# Editing a nanobody against the ATP-dependent Clp protease proteolytic subunit

Target sequence: MHRKRREHADAASQYHFEGETMKWTSMISPLIKEVELRKNPVIIRVNKFDEKSAKEFQDQVSLAHNTGQKIIPVVIDSYGGQVYSLMSMISAISHAELPVATIIEGKAMSCGAILFSFGEQGLRFMDPDATVMIHDVSSMEYGKVEEIKASADETERLNQKVYTMMARNCGKKDDYFLKLVHKKGHADWFLDASVAKRHGLANQLRVPKFNISVDVSIDFE

Starting nanobody, numbered sequentially along the chain: QWQLVESGGGLVQAGGSLRLSCTASGFTSDKYSMGWYRQTAGNEREWVAWIYGETVTSYADSVKGRFTISRDNAKNTVYLQMNSLKPEDTAVYYCAAEYKDPRLGSYISYWGQGTPVTVSS

A model of the two together, with the target as the first chain:
């Protein structure tokens, strides 16, 4: 069979978007390119906390505001990392206009647990088989005595700050998690899904499905 | 200076209904998420329902299908319609609002004083 077709040499031919992206060919106008961007929802995945991942996170939060999505999903599967990179990600969330949903798929440990708590109330989802781990902020420092003391002071300041934030995010008194970590002798505290929910950290023990649809209309003049 | 004032609590028989209201002052509510927690004696506060803007909502499993959260941004008021009430819904219900503070990098929650709800069998 031949033919066909091709009246699409005319700009009137188009592909409809059905859940996932579909690109039109070289006759796409700047307006259609903007529509294509808006049809590619941003789902942020966090596996580590370093300078590169923090920059990518910032960029993805910014991009998410241009896709027409109404929620920013942040999927966490991480052993943690650098606290300053975590602080950068928190800053991006605090300036976002869109609500953030956080989802644990596997593990959220250390920085990952704290980031998880920044999902909106009711939008902190945890896979029933996932694990949260909470522990004191740690560092290793070599040098003169005064350099070690300054590092220890900063580590304690960061520890107080992040666990106060986590407590507030969970609707708890400021020292709620600090007291619990203290009761554990400052050892790693591993929480399964039911325990994380009991402490107000997880809201829902399931991994949500994200279905995004966008209506596109194009007028040819 | 945010203030949250709850009303609408009371005594109701099982199967009955109540409507809680929470009026906010000191902010424009259309940019903030708001919702309800509840607390029974000897337990921590439990998240119940939350609304994000006008249309995005989320509910605890224990109340899905029975409770409905809504807001009237012109009145800076959030409502919790509670239907098919059960004795286990007996609690003090707290309104809460979250404001993002770019300087602190965290969510700040404001709490109402609470409104008691008793569901008798």
């Amino acid at each position: 069979m031949h033919r066909k077709r091709r009246e699409h040499a005319d700009a009137a031919s188009q592909y409809h978007f059905e859940g996932e992206t579909m690109k039109w060919t070289s006759m796409i106008s700047p307006l259609i390119k903007e529509v294509e961007l808006r049809k590619n929802p941003v789902i942020i995945r966090v596996n580590k906390f370093d300078e590169k991942s923090a920059k990518e996170f910032q960029d993805q939060v910014s991009l998410a505001h241009n896709t027409g999505q109404k929620i920013i999903p942040v999927v966490i599967d991480s052993y943690g990392g650098q606290v300053y990179s975590l602080m950068s990600m928190i800053s991006a969330i605090s300036h976002a206009e869109l609500p953030v949903a956080t989802i644990i798929e596997g593990k959220a440990m250390s920085c990952g647990a704290i980031l998880f708590s920044f999902g909106e109330q009711g939008l902190r989802f945890m896979d029933p088989d996932a694990t949260v781990m909470i522990h004191d902020v740690s560092s290793m420092e070599y040098g003169k005595v005064e350099e070690i003391k300054a590092s220890a002071d900063e580590t304690e300041r960061l520890n107080q700050k992040v666990y106060t934030m986590m407590a507030r995010n969970c609707g708890k008194k400021d020292d709620y998690f600090l007291k619990l970590v203290h009761k554990k002798g400052h050892a790693d505290w591993f929480l399964d899904a039911s325990v994380a929910k009991r402490h107000g950290l997880a809201n829902q023990l399931r991994v949500p499905k994200f279905n995004i649809s966008v209506d596109v209309s194009i007028d040819f003049e | 200076q945010w203030q949250l004032v709850e009303s609408g609590g009371g005594l109701v028989q099982a199967g009955g209904s109540l409507r809680l209201s929470c009026t906010a002052s000191g902010f424009t509510s259309d940019k903030y998420s708001m919702g309800w927690y509840r607390q029974t004696a000897g337990n921590e506060r439990e998240w119940v329902a939350w609304i994000y803007g006008e249309t995005v909502t989320s509910y605890a499993d224990s109340v899905k299908g029975r409770f409905t959260i809504s807001r009237d941004n012109a009145k800076n008021t959030v409502y919790l319609q509670m239907n098919s009430l059960k004795p286990e819904d007996t609690a003090v219900y707290y309104c809460a609002a979250e404001y993002k503070d770019p300087r602190l990098g965290s969510y700040i929650s404001y709490w109402g004083q609470g409104t008691p709800v008793t569901v008798s069998s």

Nothing was measured in a lab: every structure and outcome here was a computational prediction.

## G53→Y + G105→L

G53→Y + G105→L in the binder strengthened predicted binding relative to the starting design. In CDR2, G53 had made no steady contact, whereas Y53 rested against target L98 and P99. In CDR3, G105 had only grazed a helical patch, where L105 now met target M165. Both edits plausibly covered nonpolar surface, though neither was tested alone. This mutant became the running best.

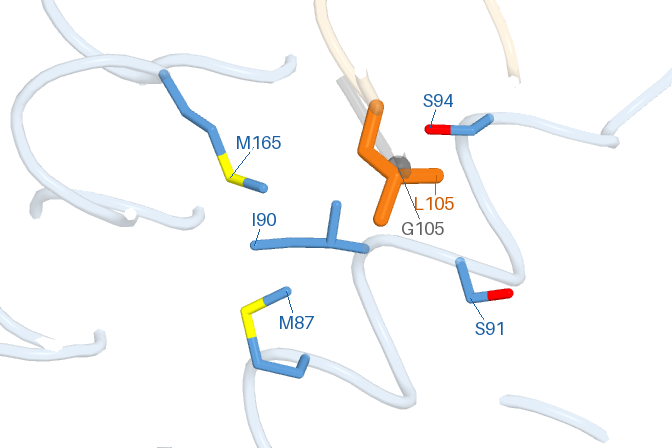
G105→L near target I90, S94 and M165, with the old residue gray, the new one orange and target residues blue. These views use one predicted model apiece and draw its polar contacts as dashes; some don't hold up in repeat predictions, and the text doesn't count them.

## S58→A + E98→R

Basically, S58→A + E98→R pushed predicted binding downward. In CDR2, S58 had hydrogen-bonded to target Q204 and the G122 backbone; alanine, lacking a hydroxyl, merely leaned on G122. In CDR3, arginine gained a hydrogen bond to the target N169 backbone but exchanged one like-charged target neighbor, E120, for another, R124. The lost serine bonds may have outweighed any gain, and the pair was dropped.

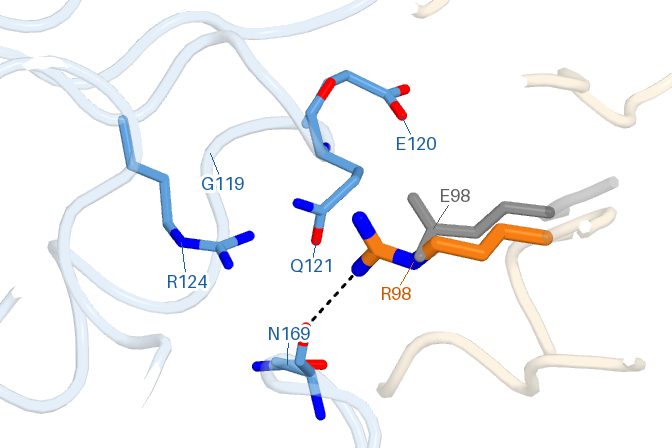
E98→R beside target E120, Q121, R124 and N169.

## Y52→W + S106→Y

In the presence of Y52→W + S106→Y, modelled binding appeared greatly diminished. Y52 in CDR2 had nestled among target P99, E120, Q121 and L123, hydrogen-bonding to the Q121 backbone, while S106 in CDR3 had touched target R168. The larger rings may not have fitted, but the mutant could not be placed reliably, so its contacts were unknown. Neither edit was kept.

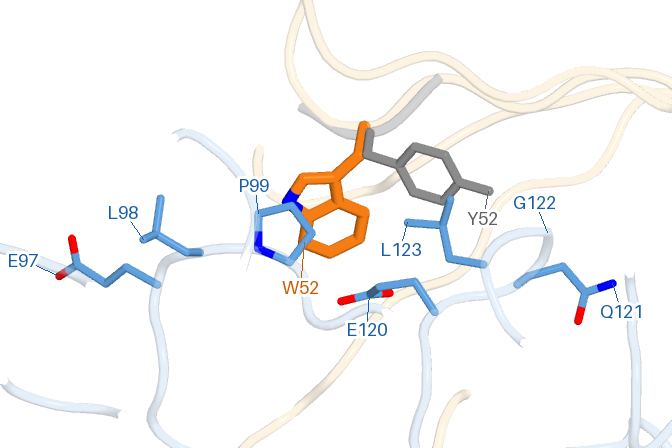
Y52→W among target P99, E120, Q121 and L123.

## Y52→R

What happened to predicted binding with Y52→R was that it fell sharply. Arginine formed a salt bridge with target E120 and a hydrogen bond to the E97 backbone, but gave up target L123 and the Q121 backbone bond. Binder Y53 also lost its hold on target L98 and P99. A complementary charge apparently could not replace the fit of the tyrosine, which stayed.

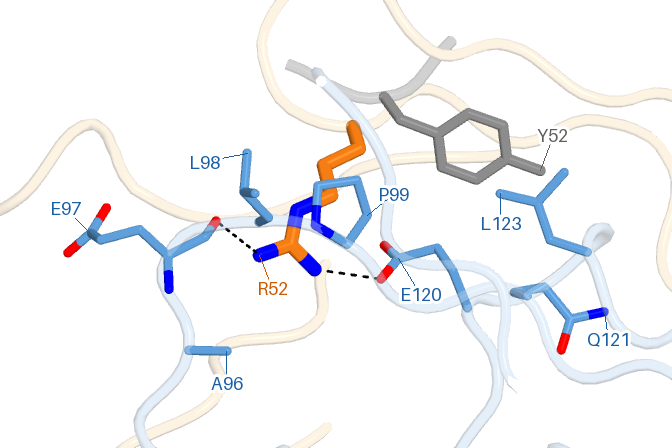
Y52→R near target E97, P99, E120 and Q121.

## S33→R + K100→N

S33→R + K100→N was worth a look, because it severely impaired predicted binding. K100 in CDR3 had lain against target S94 and hydrogen-bonded to the backbones of I93, A96 and L98, a role suited to lysine's long reach and charged tip. S33 in CDR1 had only brushed target E120. Asparagine may have been too short, or arginine too bulky, but no dependable pose emerged to explain the loss. Both edits were discarded.

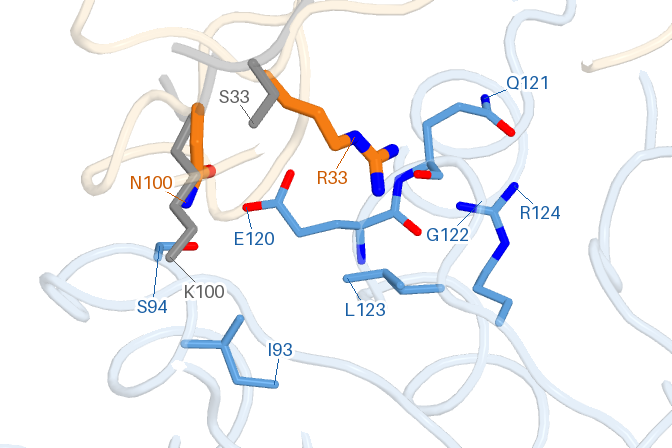
S33→R + K100→N laid onto the earlier design's pose, near target I93, S94, E120 and Q121.

## W50→S

W50→S in the binder's CDR2 strengthened computed binding. Tryptophan had pressed against target Q121, which serine scarcely reached, and binder Y37 and E98 lost their hydrogen bonds to that residue. However, binder V56 gained contact with target I71, and binder L105 with target I90. Removing the bulky ring perhaps let the surfaces settle together better. S50 joined the running best.

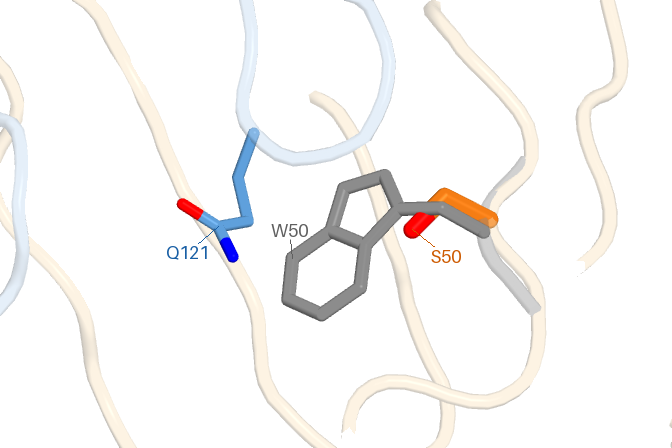
W50→S beside target Q121.

## T55→V

T55→V pushed predicted binding downward. This CDR2 threonine had skimmed target K70; valine made firmer contact, and binder Y107 gained a hydrogen bond to target E120. These gains did not explain the decline, although a largely exposed position might prefer a polar side chain. The edit was not kept.

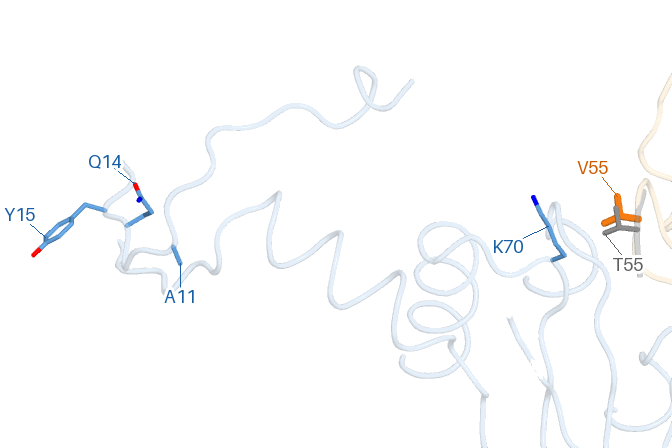
T55→V near target Q14, Y15 and K70.

## E98→R + L104→T

With E98→R + L104→T in CDR3, modelled binding appeared enhanced. Arginine again removed a negative charge near target E120, lay against Q121 and hydrogen-bonded to the N169 backbone, despite the nearby R124. Binder position 104 only grazed target M165 and R168 before and after. Neither edit was isolated, but the result suggested that S58→A had been the liability in the earlier pairing. Both edits entered the running best.

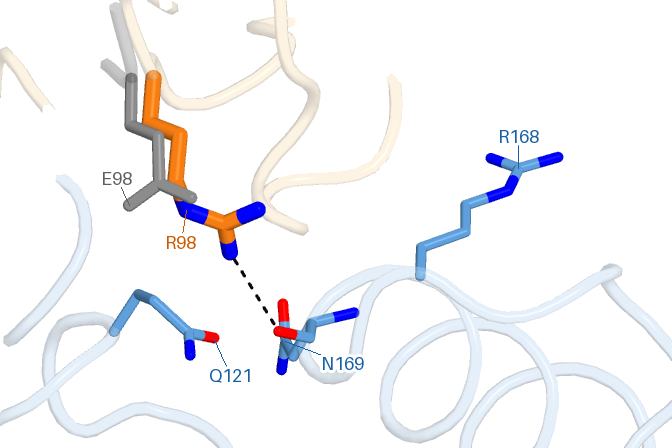
E98→R near target Q121, R168 and N169.

## S58→V + L105→F

What happened with S58→V + L105→F was that predicted binding dropped steeply. L105 had contacted target I90 and S94, and phenylalanine added M87, S91 and M165. Valine touched target G122 and L123 but forfeited serine's hydrogen bonds to G122 and Q204. This second setback without S58 pointed to its hydroxyl, although crowding by phenylalanine could also have contributed. The running best was unchanged.

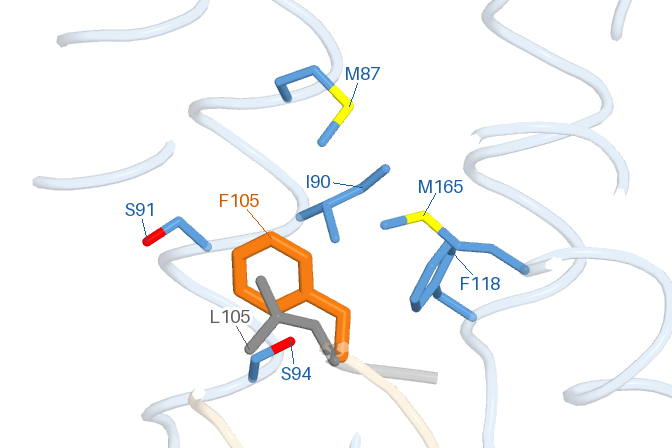
L105→F among target M87, I90, S91, S94 and M165.

## S29→I + T55→D

S29→I + T55→D deserved a look, because it improved predicted binding. Neither position 29 in CDR1 nor position 55 in CDR2 held a steady target contact before or after, so direct contacts offered no explanation. Neighboring binder E54 did gain contact with target K70, and a more negative loop might suit that lysine. Both edits were carried forward.

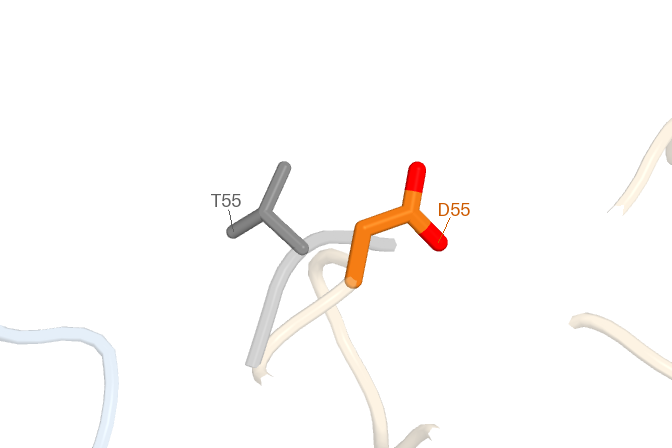
T55→D, with no target residue close enough to draw.

## S50→L + R98→Q

S50→L + R98→Q in the binder left predicted binding about as it was. Leucine reached target Q121 more fully than serine had. Glutamine avoided the like charge of target R124, but lost the N169 backbone bond and most contact with Q121. The effects may have cancelled, or both may have been small. The running best retained S50 and R98.

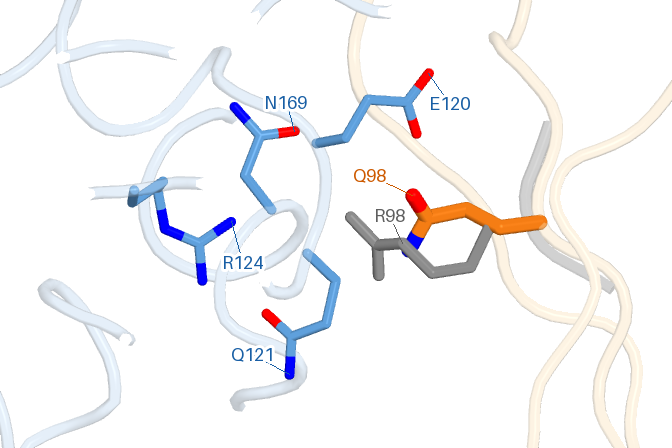
R98→Q near target E120, Q121, R124 and N169.

## Y53→F

Basically, Y53→F moved computed binding nowhere. Phenylalanine preserved tyrosine's contact with target L98 and also touched E97. The hydroxyl therefore seemed dispensable here, with either ring able to cover the leucine. Y53 stayed in the running best.

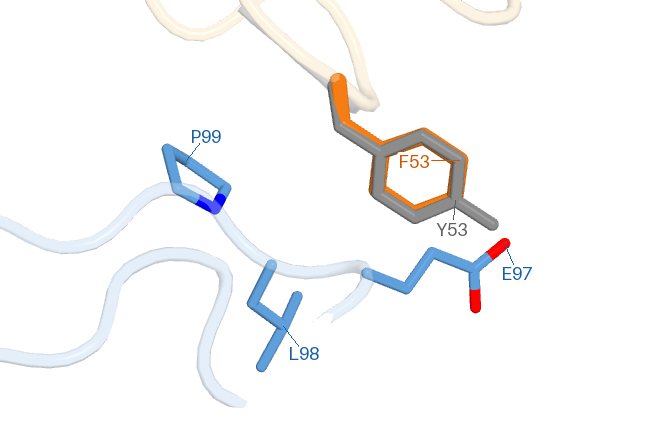
Y53→F beside target E97, L98 and P99.

## E54→D + V56→A

In the presence of E54→D + V56→A, predicted binding appeared diminished. Both CDR2 residues had rested on target K70; aspartate hardly reached it, and alanine made no steady contact. Binder Y52 also lost contact with target P99 and E120, and binder E44 lost its salt bridge to target K172. Shortening the side chains may have shifted the wider interface. Neither edit was kept.

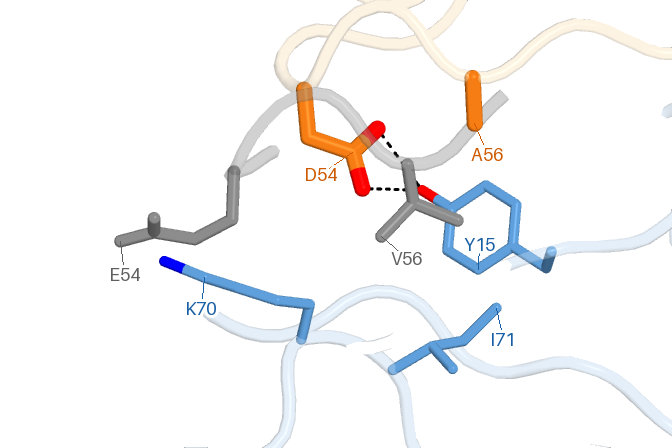
E54→D + V56→A near target Y15, K70 and I71.

## Y52→N + E54→D

With Y52→N + E54→D, predicted binding went far down. Asparagine only brushed target P99, losing tyrosine's contacts with E120 and L123 and its bond to the Q121 backbone. Binder D54 still met target K70, so the missing tyrosine seemed the likelier cause, consistent with the other replacements at position 52. This pair was discarded.

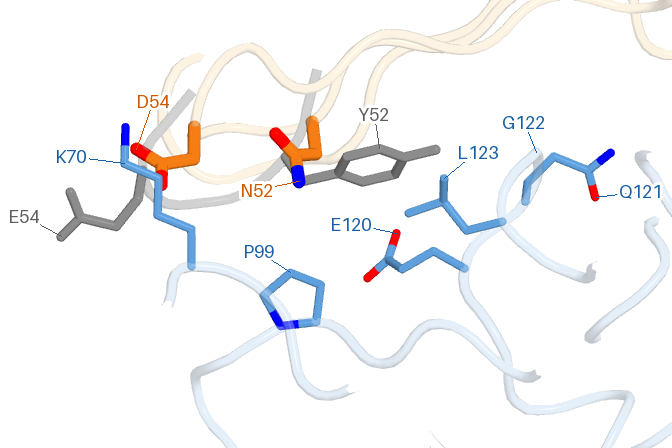
Y52→N + E54→D near target K70, P99, E120, Q121 and L123.

## The overall best design

The best design carried S29→I + W50→S + G53→Y + T55→D + E98→R + L104→T + G105→L. It was predicted to bind far better than the starting nanobody, with a confidently modelled interface.

Final sequence: QWQLVESGGGLVQAGGSLRLSCTASGFTIDKYSMGWYRQTAGNEREWVASIYYEDVTSYADSVKGRFTISRDNAKNTVYLQMNSLKPEDTAVYYCAARYKDPRTLSYISYWGQGTPVTVSS

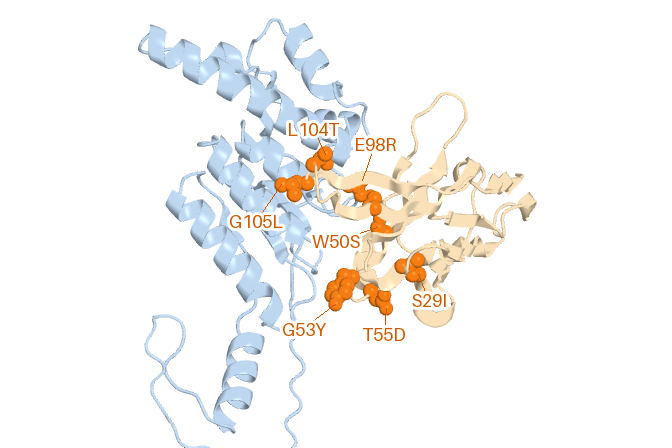
The final complex, with the target pale blue, the binder pale orange and side chains that differ from the start as orange spheres.

## What this target wants from a binder

The predictions favored a binder that grips the target's E120–L123 loop and hydrogen-bonds to exposed backbone. The clearest preference was for tyrosine at binder position 52, combining a flat ring with a bond to the target Q121 backbone. Paired edits also supported a small hydroxyl at 58, facing target G122 and Q204, and a long lysine at 100, reaching the target I93 and A96 backbones. Binder S33 and Y107 supplied hydrogen bonds to target E120.

Around that core, the favored designs had an aromatic ring at 53 against target L98, leucine at 105 against the helix bearing I90, and binder E54 and V56 against target K70. Position 50 did better with serine than tryptophan, while arginine at 98 fitted but did not appear essential.

The predictions argued against replacing Y52 or putting valine at 55 and, less directly, against removing the S58 hydroxyl, shortening 54 and 56 together, or combining a bulky 33 with a shorter 100. Added contacts alone, even a salt bridge, did not ensure stronger predicted binding.